A tyrosine on one of the target's helices was the landmark of this site, with a leucine-rich patch beside it and a set of β-strands nearby. The target was a stress-response A/B barrel domain-containing protein from leotiomyceta, and the design was an 86-residue minibinder. Nobody measured binding: every structure and effect described here came from computational prediction.

Target sequence: MQEDVSGDVRDRLITSSPSSPRDQQHPFTITNTRYDNLHKALVPQEEVKAICDAMLGLKEKCIQPTSQQQYVKSMVGGLENSPEGLQDGITHVFVAEFESAEDREYYLHKDPAHLAFVQEAGKVALKVRVVDFTPGAF

Starting binder: NNSYRQVIALGLGIPEESEEDRKEAKRAAEKLSQDEVTEVALAIRELLKRGVSYEEARKIIAERFPDYADEALTILRIVYKAMGLL

Backbone model:
């Protein structure tokens, strides 16, 4: 039974015909090709991780000044993974939850942690879509 | 019910290219110096952030990189295709 390696084995083993002079098994630091440099400039993984961590961290950092309590009820997120092909350039999705309109207003317009996040995310994001809803309201 | 949800959908990079497109972009990039690849990539990233259409982006890239326009335009097309902007 050879189903456990179908994808990777096909890439490495099935194309064994004598077509490529590729042979180097001991490249010391040949991991920085021109394509890798293109990829790094287009997809800044360190910045992406920082934005994702910062977004999730708003749950802890956003504090109501009157109560001195965290007020973002929930913040969840992840890589989009829809098989439908309708992502339109979106790579990451987050969902925040607020218990009141007052909390959402403070978050949007006054909370210094959120406002700082918006400034930093704006330097990285290539596309932004934001929609709000109340569950059950149609 | 006072519950409110905000959905934040972000494009934080390009989606993965097809294997064919990745190979084509790699071939184009290998004809350029590392500095030239970086310049092309940064130009394309700026165009994406500004929302420049593919047709206008083609004109800008070809004018900006005349000595390797074919390679830069190949890279541009593949990146815009991955972003769903063709």

The binder threaded its first strand between target strands, pairing backbone to backbone on both sides, while its helices lay against the target's Tyr35, Leu38 and Leu42. Each mutant was built on the best design so far, the incumbent, and replaced it only by improving on it. Throughout, the residues changed are the binder's, and the residues they touch are the target's.

## Mutant 1: position 6

The first change put serine in place of Gln6, a strand residue that packed against Val130 and Asp132 and hydrogen-bonded to the latter. With serine, the modelled complex seemed just as tightly bound. Ser6 lost the packing but kept the bond to Asp132 and the backbone pairing with Ala96, which apparently sufficed.

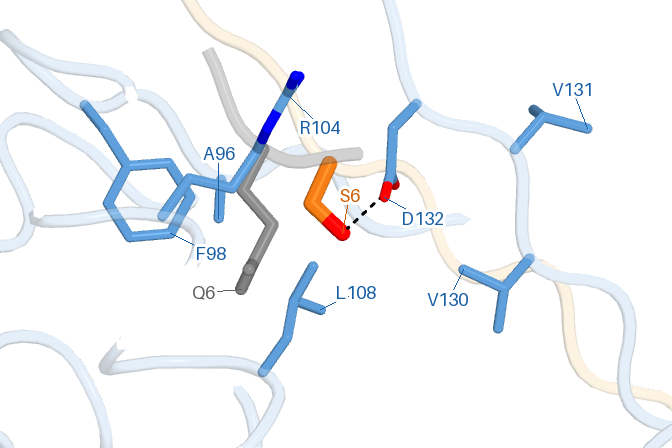
Serine in place of Gln6 near target Ala96, Val130 and Asp132, with the old side chain gray, the new one orange and the target blue. Dashes in these pictures mark polar contacts in a single prediction; the text follows the consensus of the predictions, so the two can differ.

## Mutant 2: position 14

Valine went in place of Ile14, a loop residue resting on Val43. In this mutant, predicted recognition of the target improved, and it became the incumbent. Val14 packed against Leu42 and formed a backbone hydrogen bond with it. The binder's Arg45 traded its salt bridge to Glu47 for bonds to the backbone of Leu42 and Val124. The shorter side chain may have let this region settle more snugly.

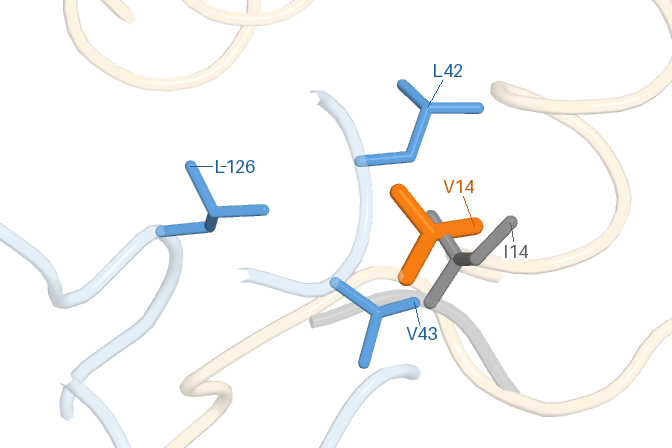
Valine in place of Ile14, with target Leu42, Val43 and Leu126.

## Mutant 3: positions 33 and 48

Aspartate stood in place of Ser33, a loop residue grazing Arg34, and phenylalanine in place of Leu48, which packed on Leu126 from the second helix. When it came to this pair, predicted binding got worse. Both new residues kept similar contacts, but the binder's Arg45 lost Pro44 and Val124 and returned to Glu47. The ring may have crowded its neighbour, although the aspartate could not be excluded as the cause.

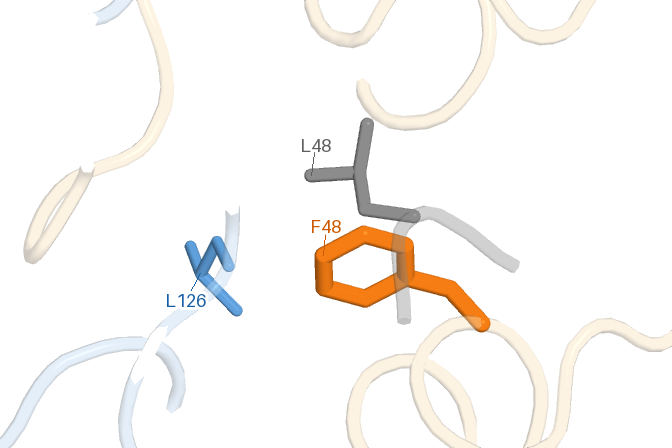
Phenylalanine in place of Leu48, with target Leu126.

## Mutant 4: positions 5 and 6

Phenylalanine went in place of Arg5, which salt-bridged to Glu97 and lay against Val95, Phe133 and Pro135, and asparagine in place of Gln6, the partner of Asp132. With the binder carrying both, its expected affinity held steady. Phe5 covered the same surface and Asn6 still bonded to Asp132, suggesting that the salt bridge was dispensable.

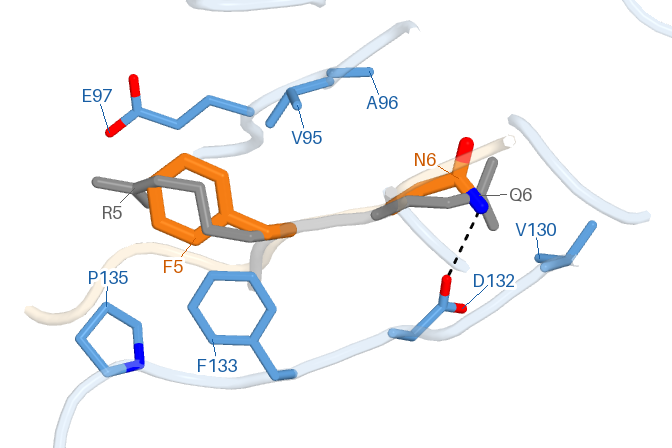
Phenylalanine in place of Arg5 and asparagine in place of Gln6, with target Val95, Glu97, Asp132 and Phe133.

## Mutant 5: position 6

Next came histidine in place of Gln6, against Val130 and Asp132. The predicted complex seemed no tighter and no looser. His6 exchanged Val130 for Phe98 and preserved the bond to Asp132. Every residue tried here could donate that hydrogen bond, which probably explained the indifference to size.

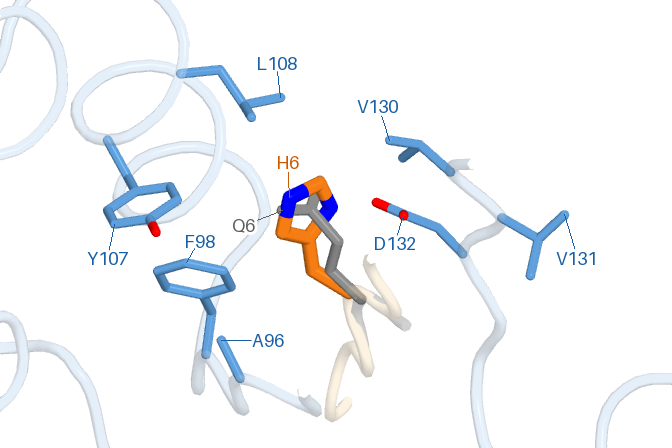
Histidine in place of Gln6, with target Phe98, Val130 and Asp132.

## Mutant 6: positions 8 and 10

On the strand, valine went in place of Ile8, which touched Met55 and Phe94, and phenylalanine in place of Leu10, which touched Phe94 and Val128. Computed recognition matched the incumbent's. Val8 kept Met55 and swapped its Phe94 packing for Val130, while Phe10 also reached Phe117 and Ala121. This hydrophobic surface seemed to accept more than one filling.

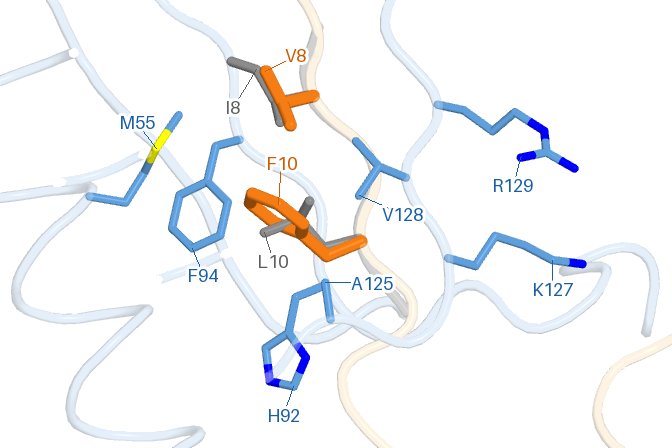
Valine in place of Ile8 and phenylalanine in place of Leu10, with target Met55, Phe94 and Val128.

## Mutant 7: positions 7 and 10

Threonine in place of Val7, which lay on Val131 and Phe133, accompanied phenylalanine in place of Leu10, over Phe94 and Val128. Predicted binding stayed where it was. Thr7 lost Phe133 but remained paired with Val131, and Phe10 again reached Phe117. Threonine, β-branched like valine, presumably suited the strand.

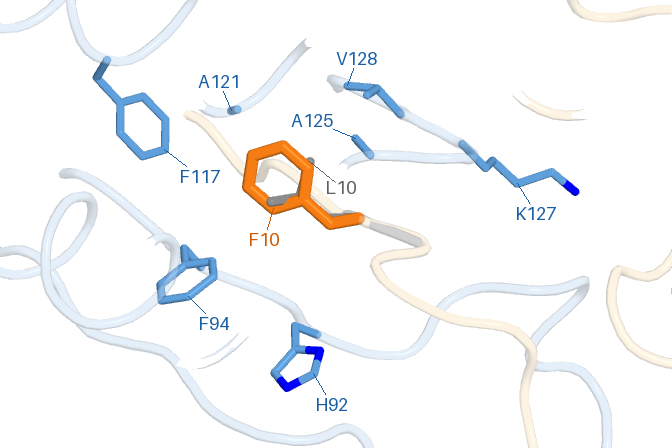
Phenylalanine in place of Leu10, with target Phe94, Phe117 and Val128.

## Mutant 8: position 42

Isoleucine went in place of the binder's Leu42, a helical residue that only brushed Ala41. The binder's expected affinity was essentially unchanged. Ile42 made no lasting contact, so the position probably contributed little.

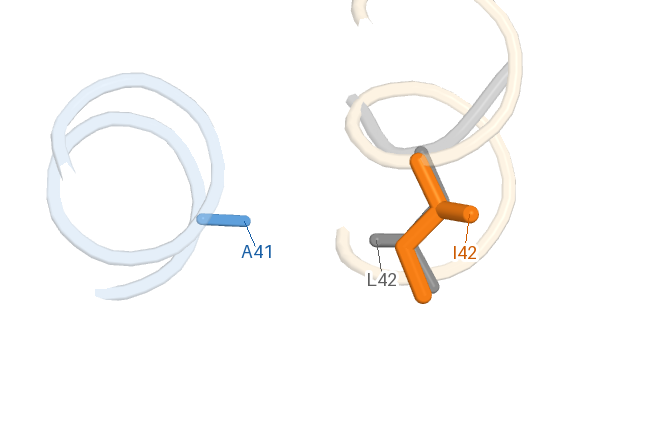
Isoleucine in place of binder Leu42, with target Ala41.

## Mutant 9: positions 3 and 29

Threonine went in place of Ser3, whose backbone bonded to Thr134, and glycine in place of Ala29, which packed on Arg34 from the first helix. With these changes, the modelled complex seemed more loosely bound. Thr3 kept its bond, but Gly29 hardly reached Arg34, and the binder's Arg45 lost Pro44, Val124 and Leu126. Glycine removes packing and tends to destabilize helices, making it the likelier culprit, though it was never tested alone.

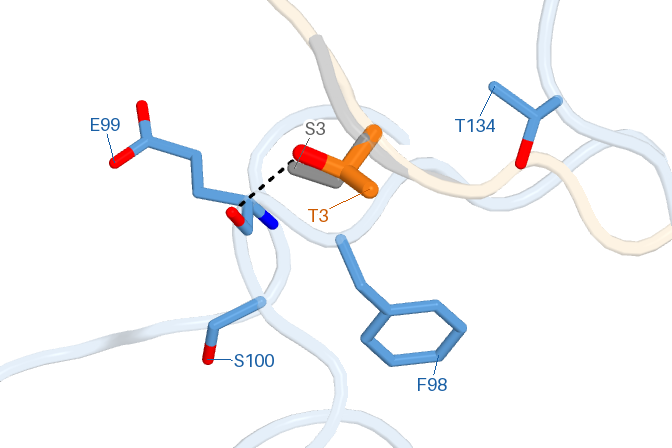
Threonine in place of Ser3, with target Phe98, Glu99 and Thr134.

## Mutant 10: positions 2 and 48

Serine stood in place of Asn2, in faint contact with Thr134, and isoleucine in place of Leu48, on Leu126. In this mutant, predicted recognition equalled the incumbent's. Ser2 merely skimmed Glu99, and Ile48 still packed on Leu126. A hydrophobic side chain of the same size apparently served as well.

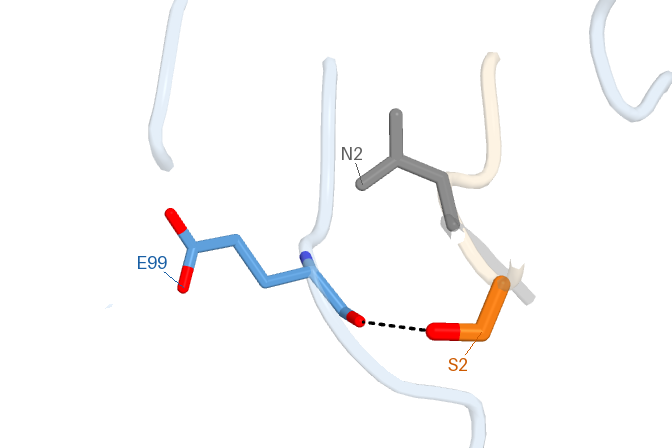
Serine in place of Asn2, with target Glu99 and the old binder laid onto the new pose.

## Mutant 11: position 48

The single change was asparagine in place of Leu48, against Leu126. Here, computed binding got worse. Asn48 scarcely met Leu126, and the binder's Arg45 again let go of Pro44 and Val124. An amide resembles leucine in shape but is polar, so the loss suggested a need for hydrophobic contact.

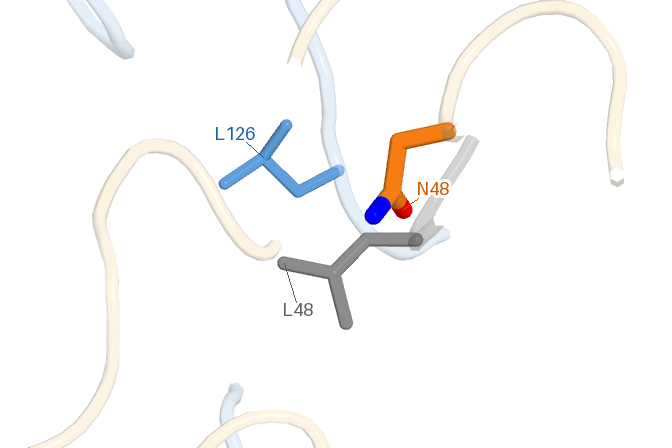
Asparagine in place of Leu48, with target Leu126.

## Mutant 12: positions 11 and 26

Histidine went in place of Gly11, which paired with the backbone of Leu126 and Lys127, and methionine in place of Lys26, which lay on Tyr35. With the binder carrying both, its predicted affinity fell. Met26 stayed on Tyr35. His11 kept the pairing and added contacts with Gly89 and Ile90, but the binder's Arg45 lost Pro44, Val124 and Leu126. Bulk at the strand's end may have shifted the fit, although neither change was isolated.

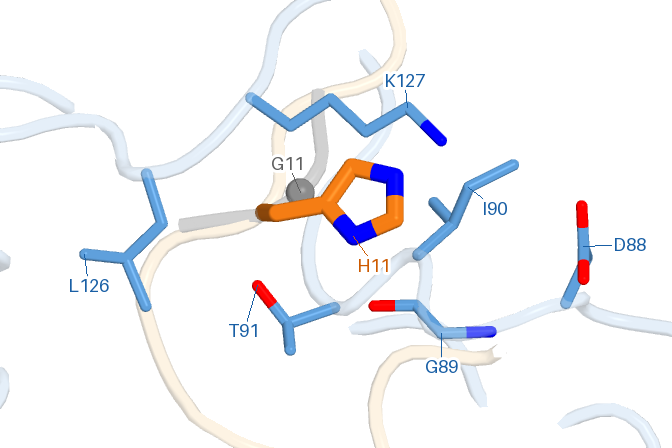
Histidine in place of Gly11, with target Gly89, Ile90, Leu126 and Lys127.

## Mutant 13: position 4

Phenylalanine went in place of Tyr4, which paired with Phe98 and rested on Ser100, Ala101 and Arg104. Without the hydroxyl, the modelled complex seemed just as tightly bound. Phe4 kept all these contacts, implying that the ring did the packing.

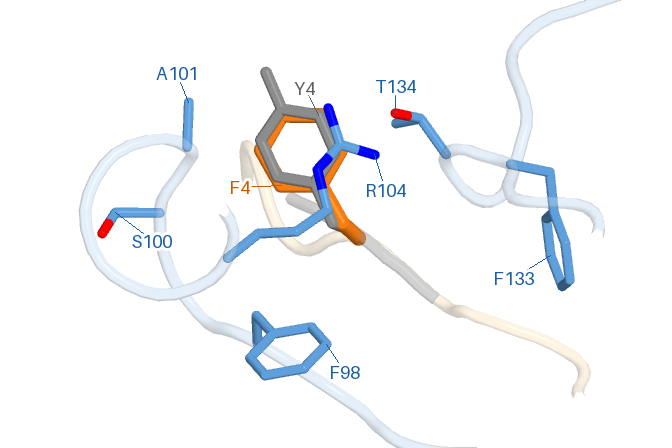
Phenylalanine in place of Tyr4, with target Phe98, Ser100, Ala101 and Arg104.

## Mutant 14: positions 5 and 22

Tyrosine stood in place of Arg5, the salt-bridge partner of Glu97, and lysine in place of Arg22, which lay on Tyr35 from the first helix. Predicted recognition was better than the incumbent's, and both changes were carried forward. Tyr5 packed on Phe133 and Pro135 and hydrogen-bonded to Glu97, while Lys22 stayed on Tyr35. Tyrosine may have combined the ring of the earlier phenylalanine with a polar partner for Glu97, but the lysine's share was unknown.

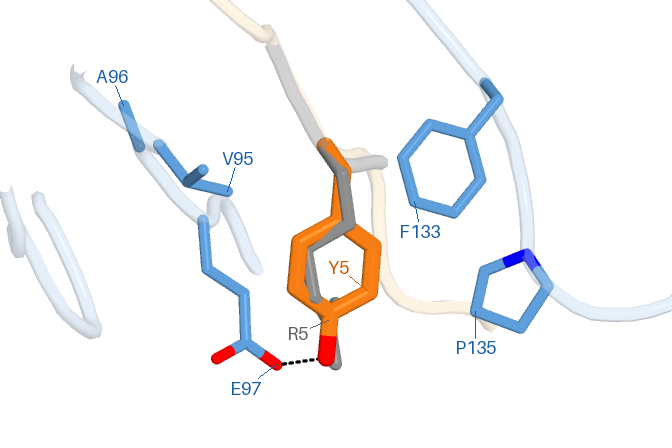
Tyrosine in place of Arg5, with target Glu97, Phe133 and Pro135.

## Mutant 15: positions 25 and 45

Tryptophan went in place of Ala25, which fell just short of packing on Tyr35 and Leu38. Isoleucine went in place of Arg45, which bonded to the backbone of Leu42 and Val124. When it came to this pair, predicted binding got far worse. Trp25 spread over Tyr35, Leu38, His39 and Leu42, and Ile45 touched Val9, Leu42 and Leu126, but the binder lost packing on Arg34. Isoleucine could not supply arginine's hydrogen bonds, and tryptophan may have wedged the helices apart; either could have been responsible.

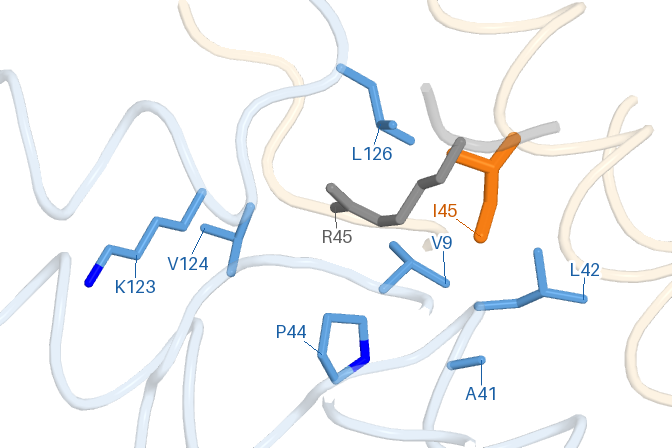
Isoleucine in place of Arg45, with target Val9, Leu42, Val124 and Leu126.

## Mutant 16: position 14

Isoleucine returned in place of Val14, which packed on Leu42 and bonded to its backbone. With this change, the binder's expected affinity fell sharply. Ile14 kept the packing but not the bond, and the binder's Arg45 lost Val124 and Leu126. As in the earlier comparison, one extra carbon seemed enough to unsettle this region.

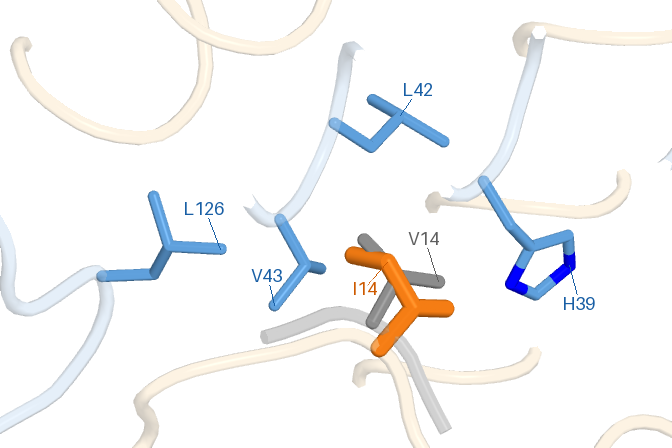
Isoleucine in place of Val14, with target His39, Leu42 and Val43.

## Mutant 17: position 25

Isoleucine went in place of Ala25, at the fringe of Tyr35 and Leu38. With isoleucine, the modelled complex seemed more tightly bound, and this mutant became the incumbent. Ile25 packed on both residues, probably filling space that alanine had left empty, and the binder's Glu17 settled against Tyr35 and His39. Val14 lost its backbone bond to Leu42, so that bond alone was unlikely to explain valine's advantage.

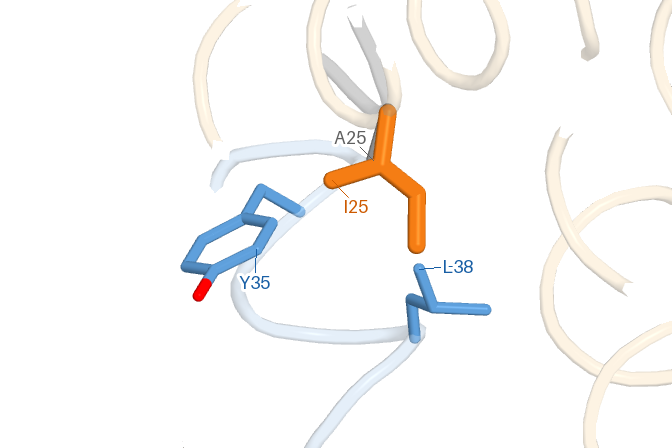
Isoleucine in place of Ala25, with target Tyr35 and Leu38 and the old binder laid onto the new pose.

## Mutant 18: positions 3 and 17

Histidine stood in place of Ser3, now bonded to Glu97, and tryptophan in place of Glu17, a loop residue bonded to Tyr35 and His39. Computed recognition was level with the incumbent's. His3 kept Glu97, while Trp17 lost the bond to His39 but added packing on Leu42, so gains and losses may have cancelled.

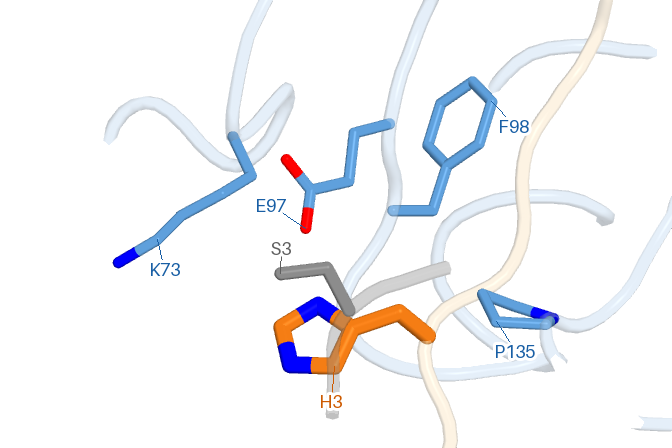
Histidine in place of Ser3, with target Lys73, Glu97 and Pro135.

## What the target asked for

The best design was mutant 17, carrying Tyr5, Val14, Lys22 and Ile25. Its interface was modelled with confidence, and its predicted binding was far better than the starting binder's.

Final binder: NNSYYQVIALGLGVPEESEEDKKEIKRAAEKLSQDEVTEVALAIRELLKRGVSYEEARKIIAERFPDYADEALTILRIVYKAMGLL

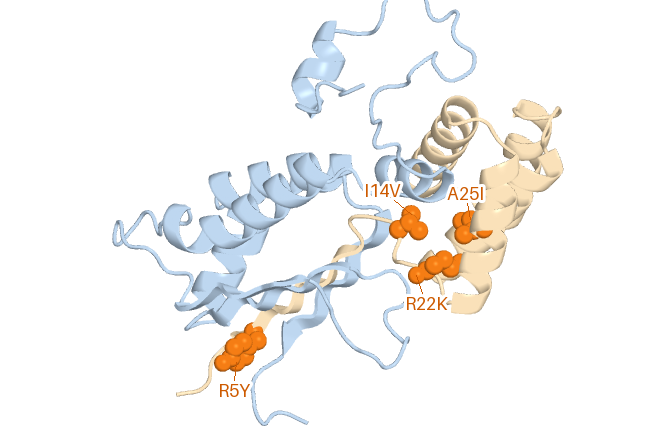
The final complex, with the target pale blue, the binder pale orange and the side chains that differ from the start as orange spheres.

The predictions favored a binder strand paired along positions 4 to 11. They accepted either aromatic ring tried at 4, several hydrogen-bond donors at 6 facing target Asp132, and varied hydrophobic residues at 8 and 10. Tyrosine at 5, facing target Glu97, was favored in company with lysine at 22.

Beyond the strand, they favored valine at 14 against target Leu42, isoleucine at 25 against target Tyr35 and Leu38, and leucine or isoleucine at 48 against target Leu126. The binder's Arg45 looked worth keeping, since its bond to the backbone of target Val124 was missing from every mutant that fared worse.

The clearest things to avoid were isoleucine at 14 and asparagine at 48. Histidine at 11, tryptophan at 25, glycine at 29, isoleucine at 45 and phenylalanine at 48 were suspect, but each was tested only alongside another change. Added bulk was favored where it seemed to fill a gap without disturbing the contacts already there.